The target is Immunity protein 50 from Thermoactinomycetaceae.

Target sequence: MDYLEMKGLIRSLDYIFDIHFHIDMPYQGLHDPETTPIVDLKGLFLEENRKYEAHIRFIGVGGFYINGFWHGNSPTLDLIDRGEEGWEQRYELDDVEGDIQLYCDKVEVISVKESEILIEKGIIDTKQ

Starting nanobody, numbered sequentially along the chain: EVQLVESGGGLVQAGGSLRLSCVASGIDVETNHSAWYRQPPGNERDWVATIFEDFKLKADSVKGRFTVSRDNAKNTLYLQMNSLEPEDTATYYCWDNDNNIWGQGTLVTVSS

Computed backbone of the complex, before any changes:
Amino acid sequence: MDYLEMKGLIRSLDYIFDIHFHIDMPYQGLHDPETTPIVDLKGLFLEENRKYEAHIRFIGVGGFYINGFWHGNSPTLDLIDRGEEGWEQRYELDDVEGDIQLYCDKVEVISVKESEILIEKGIIDTKQ
Amino acid sequence: EVQLVESGGGLVQAGGSLRLSCVASGIDVETNHSAWYRQPPGNERDWVATIFEDFKLKADSVKGRFTVSRDNAKNTLYLQMNSLEPEDTATYYCWDNDNNIWGQGTLVTVSS
Repeated sequence: MDYLEMKGLIRSLDYIFDIHFHIDMPYQGLHDPETTPIVDLKGLFLEENRKYEAHIRFIGVGGFYINGFWHGNSPTLDLIDRGEEGWEQRYELDDVEGDIQLYCDKVEVISVKESEILIEKGIIDTKQ
Repeated sequence: EVQLVESGGGLVQAGGSLRLSCVASGIDVETNHSAWYRQPPGNERDWVATIFEDFKLKADSVKGRFTVSRDNAKNTLYLQMNSLEPEDTATYYCWDNDNNIWGQGTLVTVSS
């Protein structure tokens, strides 16, 4: 996917159901520059009354922040290309509510598939 | 050789409808990652809609008004445009991601 398609996909996400932060450390050398912070994000979107599940990977992550996710709020996400602004990290994942934030070097769409996740009320009830 | 040929553009009144076609050769539209882009006069090319595998994706500006589809028997992609607005005026391009091939474009003009 190109940047504009990825931006469109991210902006269409109605619900985030999985966020996984990990550091890719393939070697344990003395001066190993290969440590790479990675955030994997899984979310849902609707298209023509069908649910889709998107898996998006953010690579070279900095400034990772997550807040308020416990209330099951649907984020309003956008992907912003900061490369023309002279920033060290090219991309920003922005959330209008300020609940999710990161910067990264690269964005990859790992998969998009029809979702089997059932949302009985359209919003997951976190009180159970 | 891979080719994409758009058609169906024209002059239409605001609130009207048009159906754009993109006839593909040298590829199968059934399996390809395909998209519609548009370039308004004097502006950058902008993404409109994508069809890939089991999903469709649309820009916010056209959501609820435009529908992307394909006819595998005719090897053709479609863009159905309803409730057209003057800001939809642009040259519309079909794109194949797998080969990075663009069509020549078809002009859509929406008058107020």

All structures and binding changes described here are computed predictions, unconfirmed by experiment.

The first variant swaps Phe55→Trp in the nanobody's CDR2 and is strongly disfavored by the calculation. Phe55 rests against the target's Met1, Tyr52 and Val112, whereas the Trp version has no reliably predicted binding position. The larger ring may be hard to accommodate in this setting. The starting sequence remains the template, the best design so far.

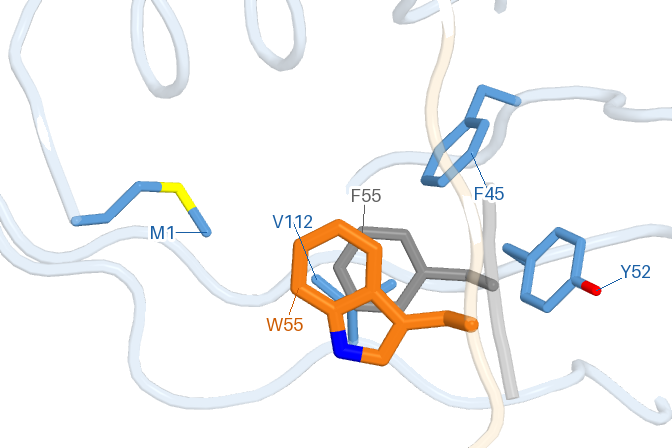
Phe55→Trp, with the old side chain gray, the new one orange, and target Met1, Phe45, Tyr52 and Val112 blue. In every panel, a dashed line is a polar contact in that particular model; some don't hold up in repeat predictions, and the text doesn't count them.

At the same position, Phe55→Leu is expected to hurt. Again the model cannot place the nanobody with confidence. Leucine is hydrophobic, but probably covers the target's Met1, Tyr52 and Val112 less well than a broad aromatic ring.

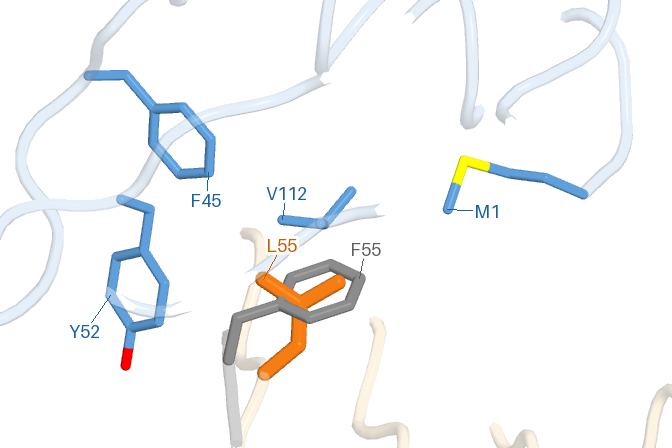
Phe55→Leu beside target Met1, Phe45, Tyr52 and Val112.

Combining Asp54→Gly, Phe55→Leu and Leu57→Ile in CDR2 has a negative predicted effect. In the template, Asp54 makes a backbone hydrogen bond to target Tyr52, and Leu57 lies against target Leu9 and Phe45. The variant yields no dependable complex. Since Phe55→Leu is already disfavored alone, little can be concluded about the other two swaps.

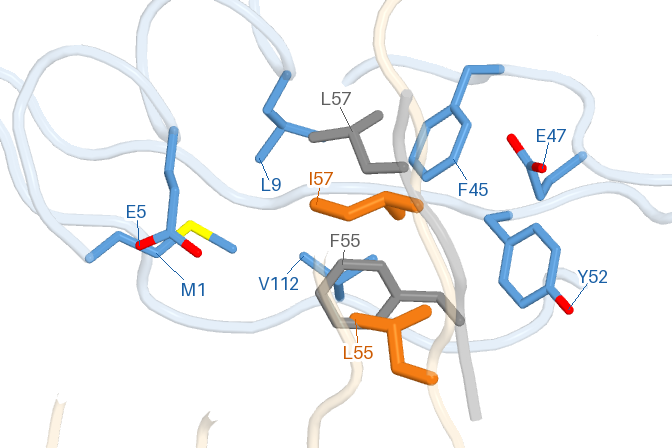
Leu57→Ile and Phe55→Leu among target residues including Met1, Leu9, Phe45 and Tyr52.

A variant carrying Phe55→Trp and Lys58→Arg in CDR2, with Asn100→Glu in CDR3, is favored by the calculation. Trp55 keeps the contacts with target Met1, Tyr52 and Val112, and Arg58 preserves the salt bridge to target Glu47. Position 100 has no lasting contact before or after, while framework Tyr37 gains packing against target Asp2.

Trp55 alone was strongly disfavored, so its effect appears to depend on the accompanying swaps, although none can be credited individually. All three enter the template.

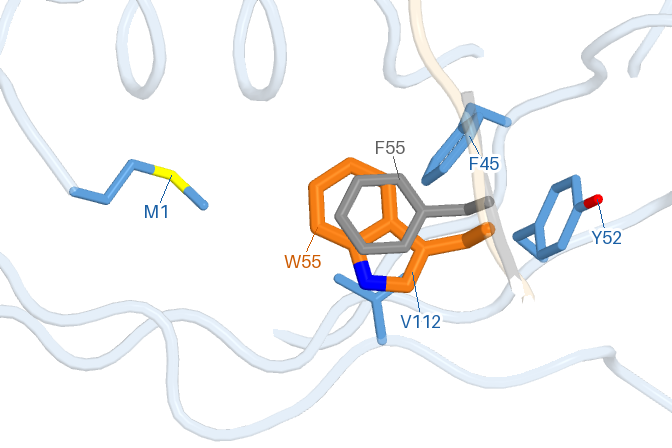
Phe55→Trp in the combined variant, beside target Met1, Phe45, Tyr52 and Val112.

With Thr50→Val in CDR2, the nanobody is much less likely to bind, by the model. Thr50 both touches and hydrogen-bonds to Glu5 on a target helix, and with valine no convincing complex emerges. Valine has nearly the same shape but a methyl in place of the hydroxyl, which suggests that the target's carboxylate needs a polar partner.

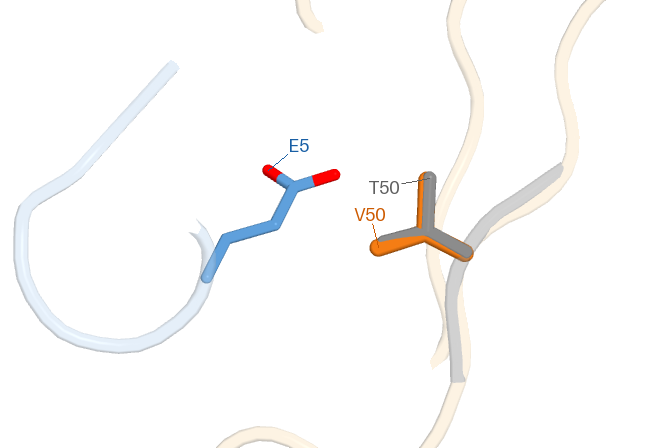
Thr50→Val overlaid on the template's pose, near target Glu5.

Arg58→Tyr is expected to hurt badly. Arginine pairs with Glu47 on a target strand, and the tyrosine variant has no well-defined placement. Lysine and arginine both form this salt bridge, so the missing positive charge is the likely cause.

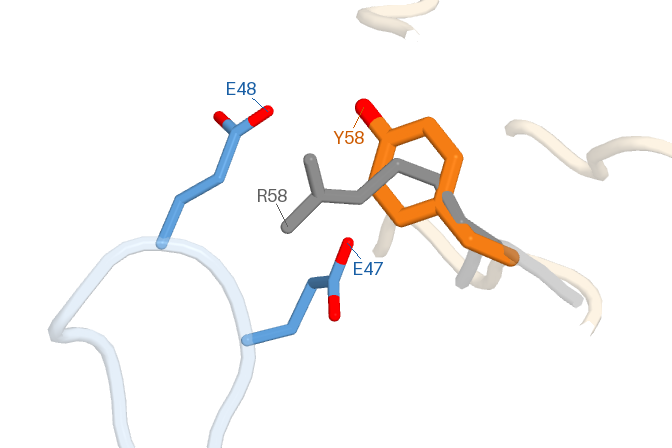
Arg58→Tyr overlaid on the template's pose, near target Glu47 and Glu48.

For Lys56→Ile, also in CDR2, the predicted effect is strongly negative. Lys56 forms a salt bridge with target Glu48, and without it the model finds no reliable arrangement. A short, branched hydrocarbon presumably offers little to this acidic stretch of the target.

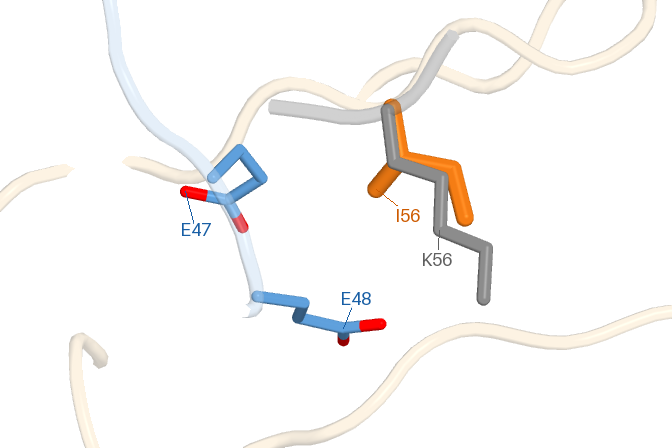
Lys56→Ile overlaid on the template's pose, near target Glu47 and Glu48.

The CDR2 swap Glu53→Pro is expected to help. Neither residue holds a steady contact with the target, but the surroundings adjust. The nanobody's Phe52 now meets target Met1, and its Trp55 reaches target Phe45, while its Tyr37 loses packing against target Asp2. Proline may restrict the loop to a useful shape, or removing a negative charge may suit an acidic surface. Pro53 is carried forward.

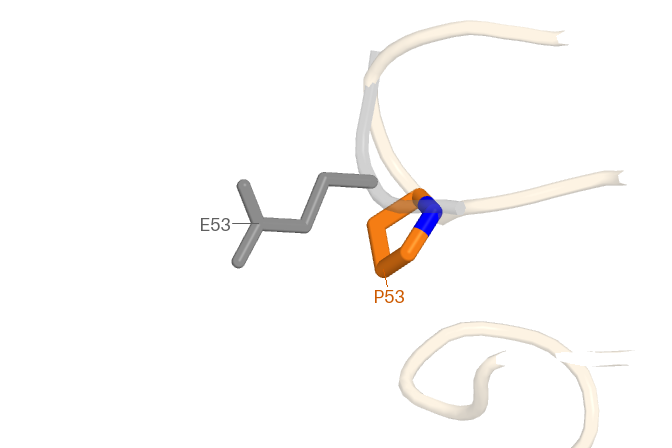
Glu53→Pro, with no target residue near enough to be drawn.

Next door, Phe52→Asn is favored by the calculation. Phenylalanine touched target Met1, whereas asparagine has no persistent partner on the target. Other contacts disappear too: nanobody His33 with target Met1, nanobody Trp55 with target Phe45, and the salt bridge from framework Asp60 to target Arg11. These losses do not explain the improvement. Asn52 joins the template.

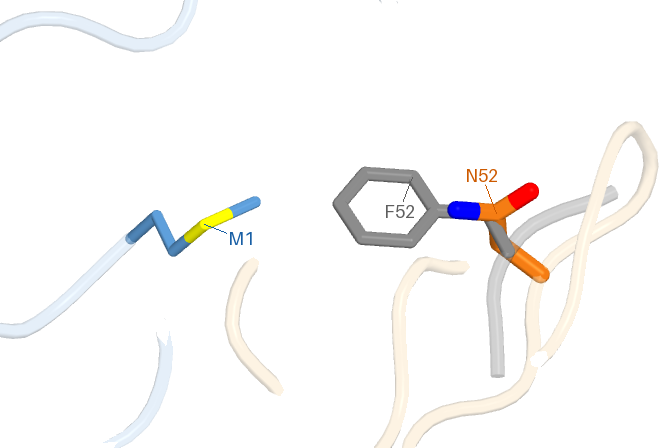
Phe52→Asn beside target Met1.

Together, Thr50→Ala, Leu57→Ile and Arg58→Val make the nanobody far less likely to bind, by the model. In the template, Thr50 bonds to target Glu5, Leu57 fits against target Leu9, Ser12 and Phe45, and Arg58 pairs with target Glu47. The variant cannot be placed reliably. Losing both the hydroxyl and the charge is a plausible cause, though the share of each swap is unknown.

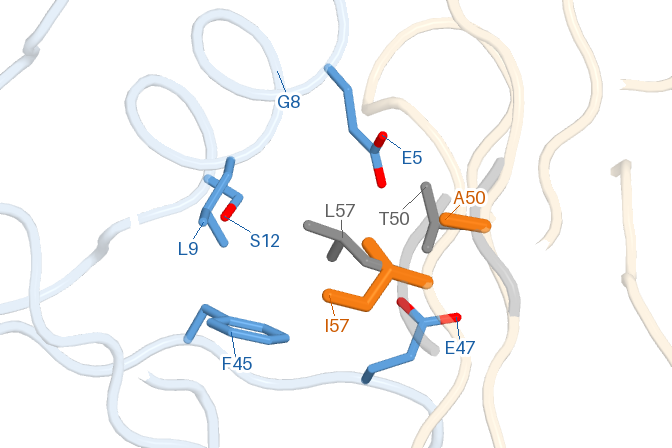
Leu57→Ile and Thr50→Ala overlaid on the template's pose, with target residues including Glu5, Leu9, Ser12 and Phe45.

In CDR3, Asn97→Asp has a negative predicted effect. Both side chains only graze target Met1, but the nanobody's His33 loses its packing against target Glu5. The added negative charge may be unwelcome near the target's acidic N-terminal segment, so Asn97 stays.

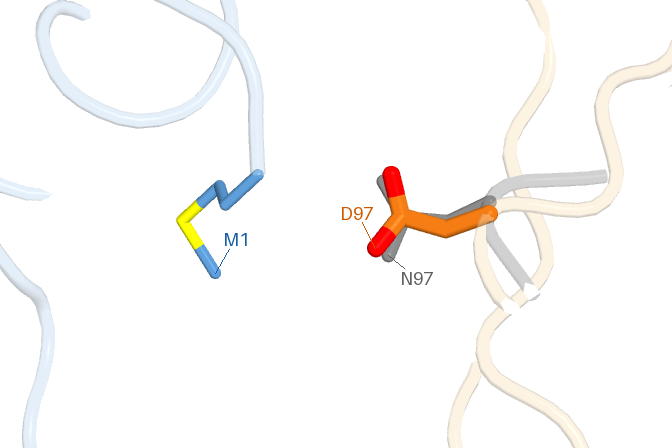
Asn97→Asp beside target Met1.

Arg58→Tyr, tried now on the template containing Asn52 and Pro53, is strongly disfavored by the calculation. This time a complex is predicted, with tyrosine lying against target Glu47 in place of the salt bridge. The nanobody shifts, and its Leu57 loses contact with target Ser12. Touching the glutamate seems a poor substitute for pairing with its charge.

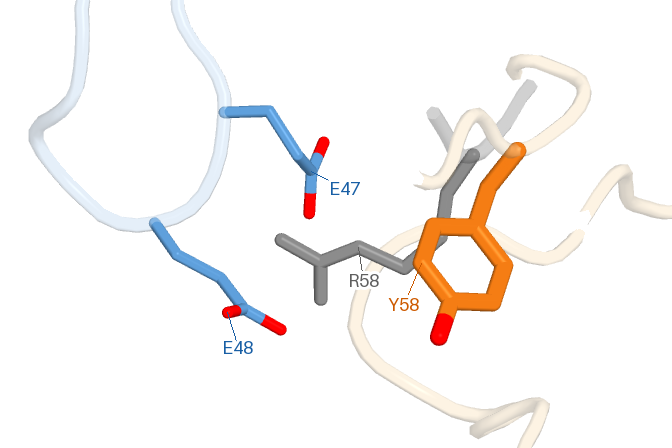
Arg58→Tyr beside target Glu47 and Glu48.

In CDR1, His33→Thr is expected to hurt considerably. Histidine lies against target Glu5 and hydrogen-bonds to it, while threonine scarcely reaches it. Although threonine can donate a hydrogen bond, it is probably too short to do so from here.

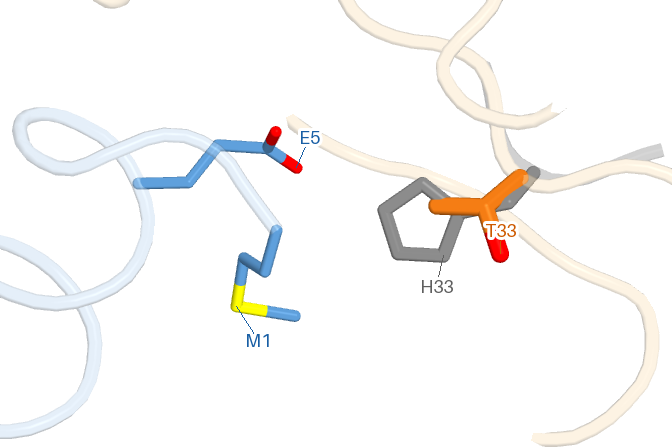
His33→Thr beside target Met1 and Glu5.

The predicted effect of His33→Tyr is strongly negative as well. Tyrosine retains both the hydrogen bond and the packing with target Glu5, and adds contact with target Met1, so the contacts do not account for the result. The longer side chain may make its bond only with poorer geometry.

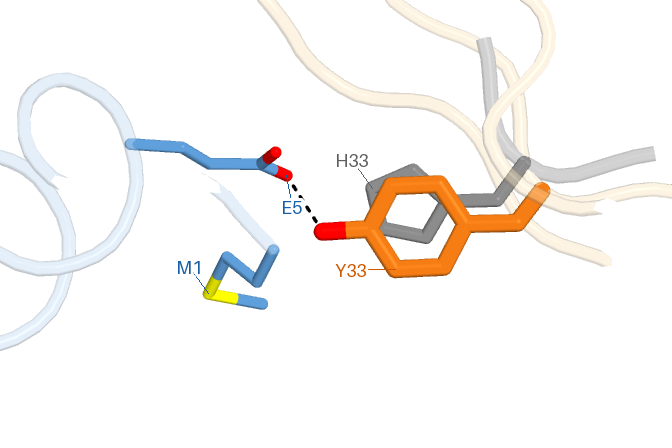
His33→Tyr beside target Met1 and Glu5.

The His33→Met variant is much less likely to bind, by the model. Methionine settles against target Met1 and gives up histidine's contacts with target Glu5. That glutamate takes new hydrogen bonds from the nanobody's Tyr37 and Asn97 but loses packing with its Thr50. The replacement bonds apparently do not make up for the original arrangement.

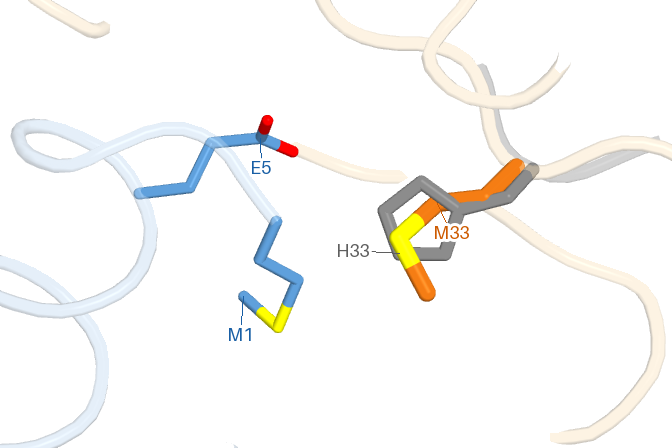
His33→Met beside target Met1 and Glu5.

Back in CDR2, Thr50→His is heavily disfavored by the calculation. His50 still hydrogen-bonds to target Glu5 but lacks threonine's packing, and the nanobody's His33 loses both its bond and its packing with that glutamate. The bulkier ring probably disrupts an arrangement in which two side chains share one carboxylate. The template keeps Thr50.

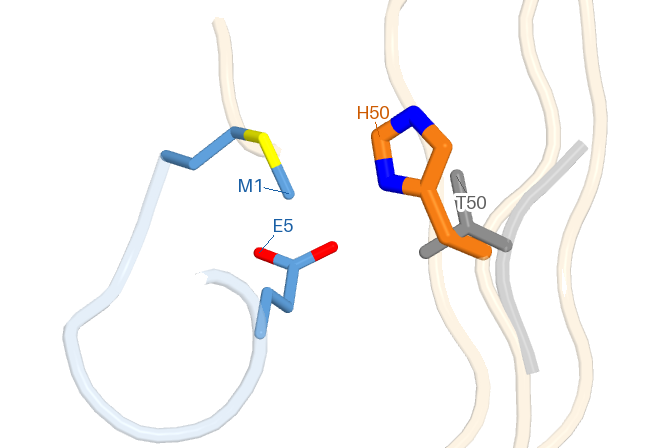
Thr50→His beside target Met1 and Glu5.

The best design carries Phe52→Asn, Glu53→Pro, Phe55→Trp, Lys58→Arg and Asn100→Glu. The calculation strongly favors it over the starting nanobody and predicts its interface with confidence.

Final sequence: EVQLVESGGGLVQAGGSLRLSCVASGIDVETNHSAWYRQPPGNERDWVATINPDWKLRADSVKGRFTVSRDNAKNTLYLQMNSLEPEDTATYYCWDNDNEIWGQGTLVTVSS

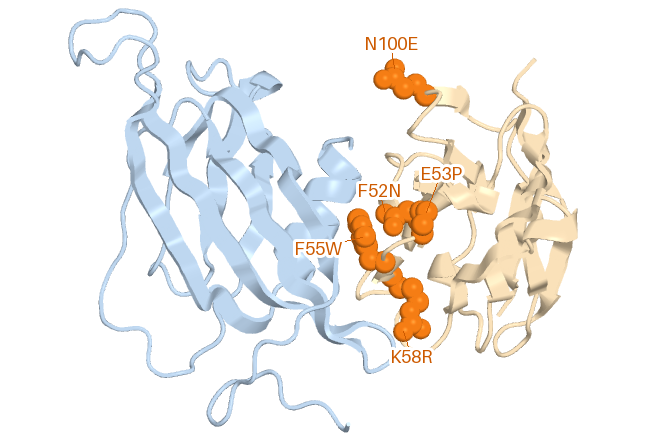
The final complex, with the target pale blue, the nanobody pale orange and the side chains that differ from the start as orange spheres.

For this target, the predictions favor a binder that holds target Glu5 with His33 and Thr50. Both polarity and size appear to matter, since even replacements that keep a hydrogen bond are disfavored. They also favor positive side chains at binder positions 56 and 58, facing target Glu48 and Glu47 respectively.

Hydrophobic contact comes from an aromatic ring at binder position 55, against target Met1, Tyr52 and Val112, with tryptophan favored only in combination with other swaps. The binder's Leu57 covers target Leu9, Ser12 and Phe45, though it was never changed alone. Framework Tyr37 meets target Asp2 and Leu4, and framework Trp47 meets target Leu4, Glu5 and Gly8, but neither was varied.

The favored single swaps, to Asn52 and Pro53, leave CDR2 side chains with no steady contact with the target. The changes to avoid in the binder, by these predictions, are replacing His33 or Thr50, removing the charge at 56 or 58, shrinking the ring at 55 to leucine, and adding a negative charge at 97.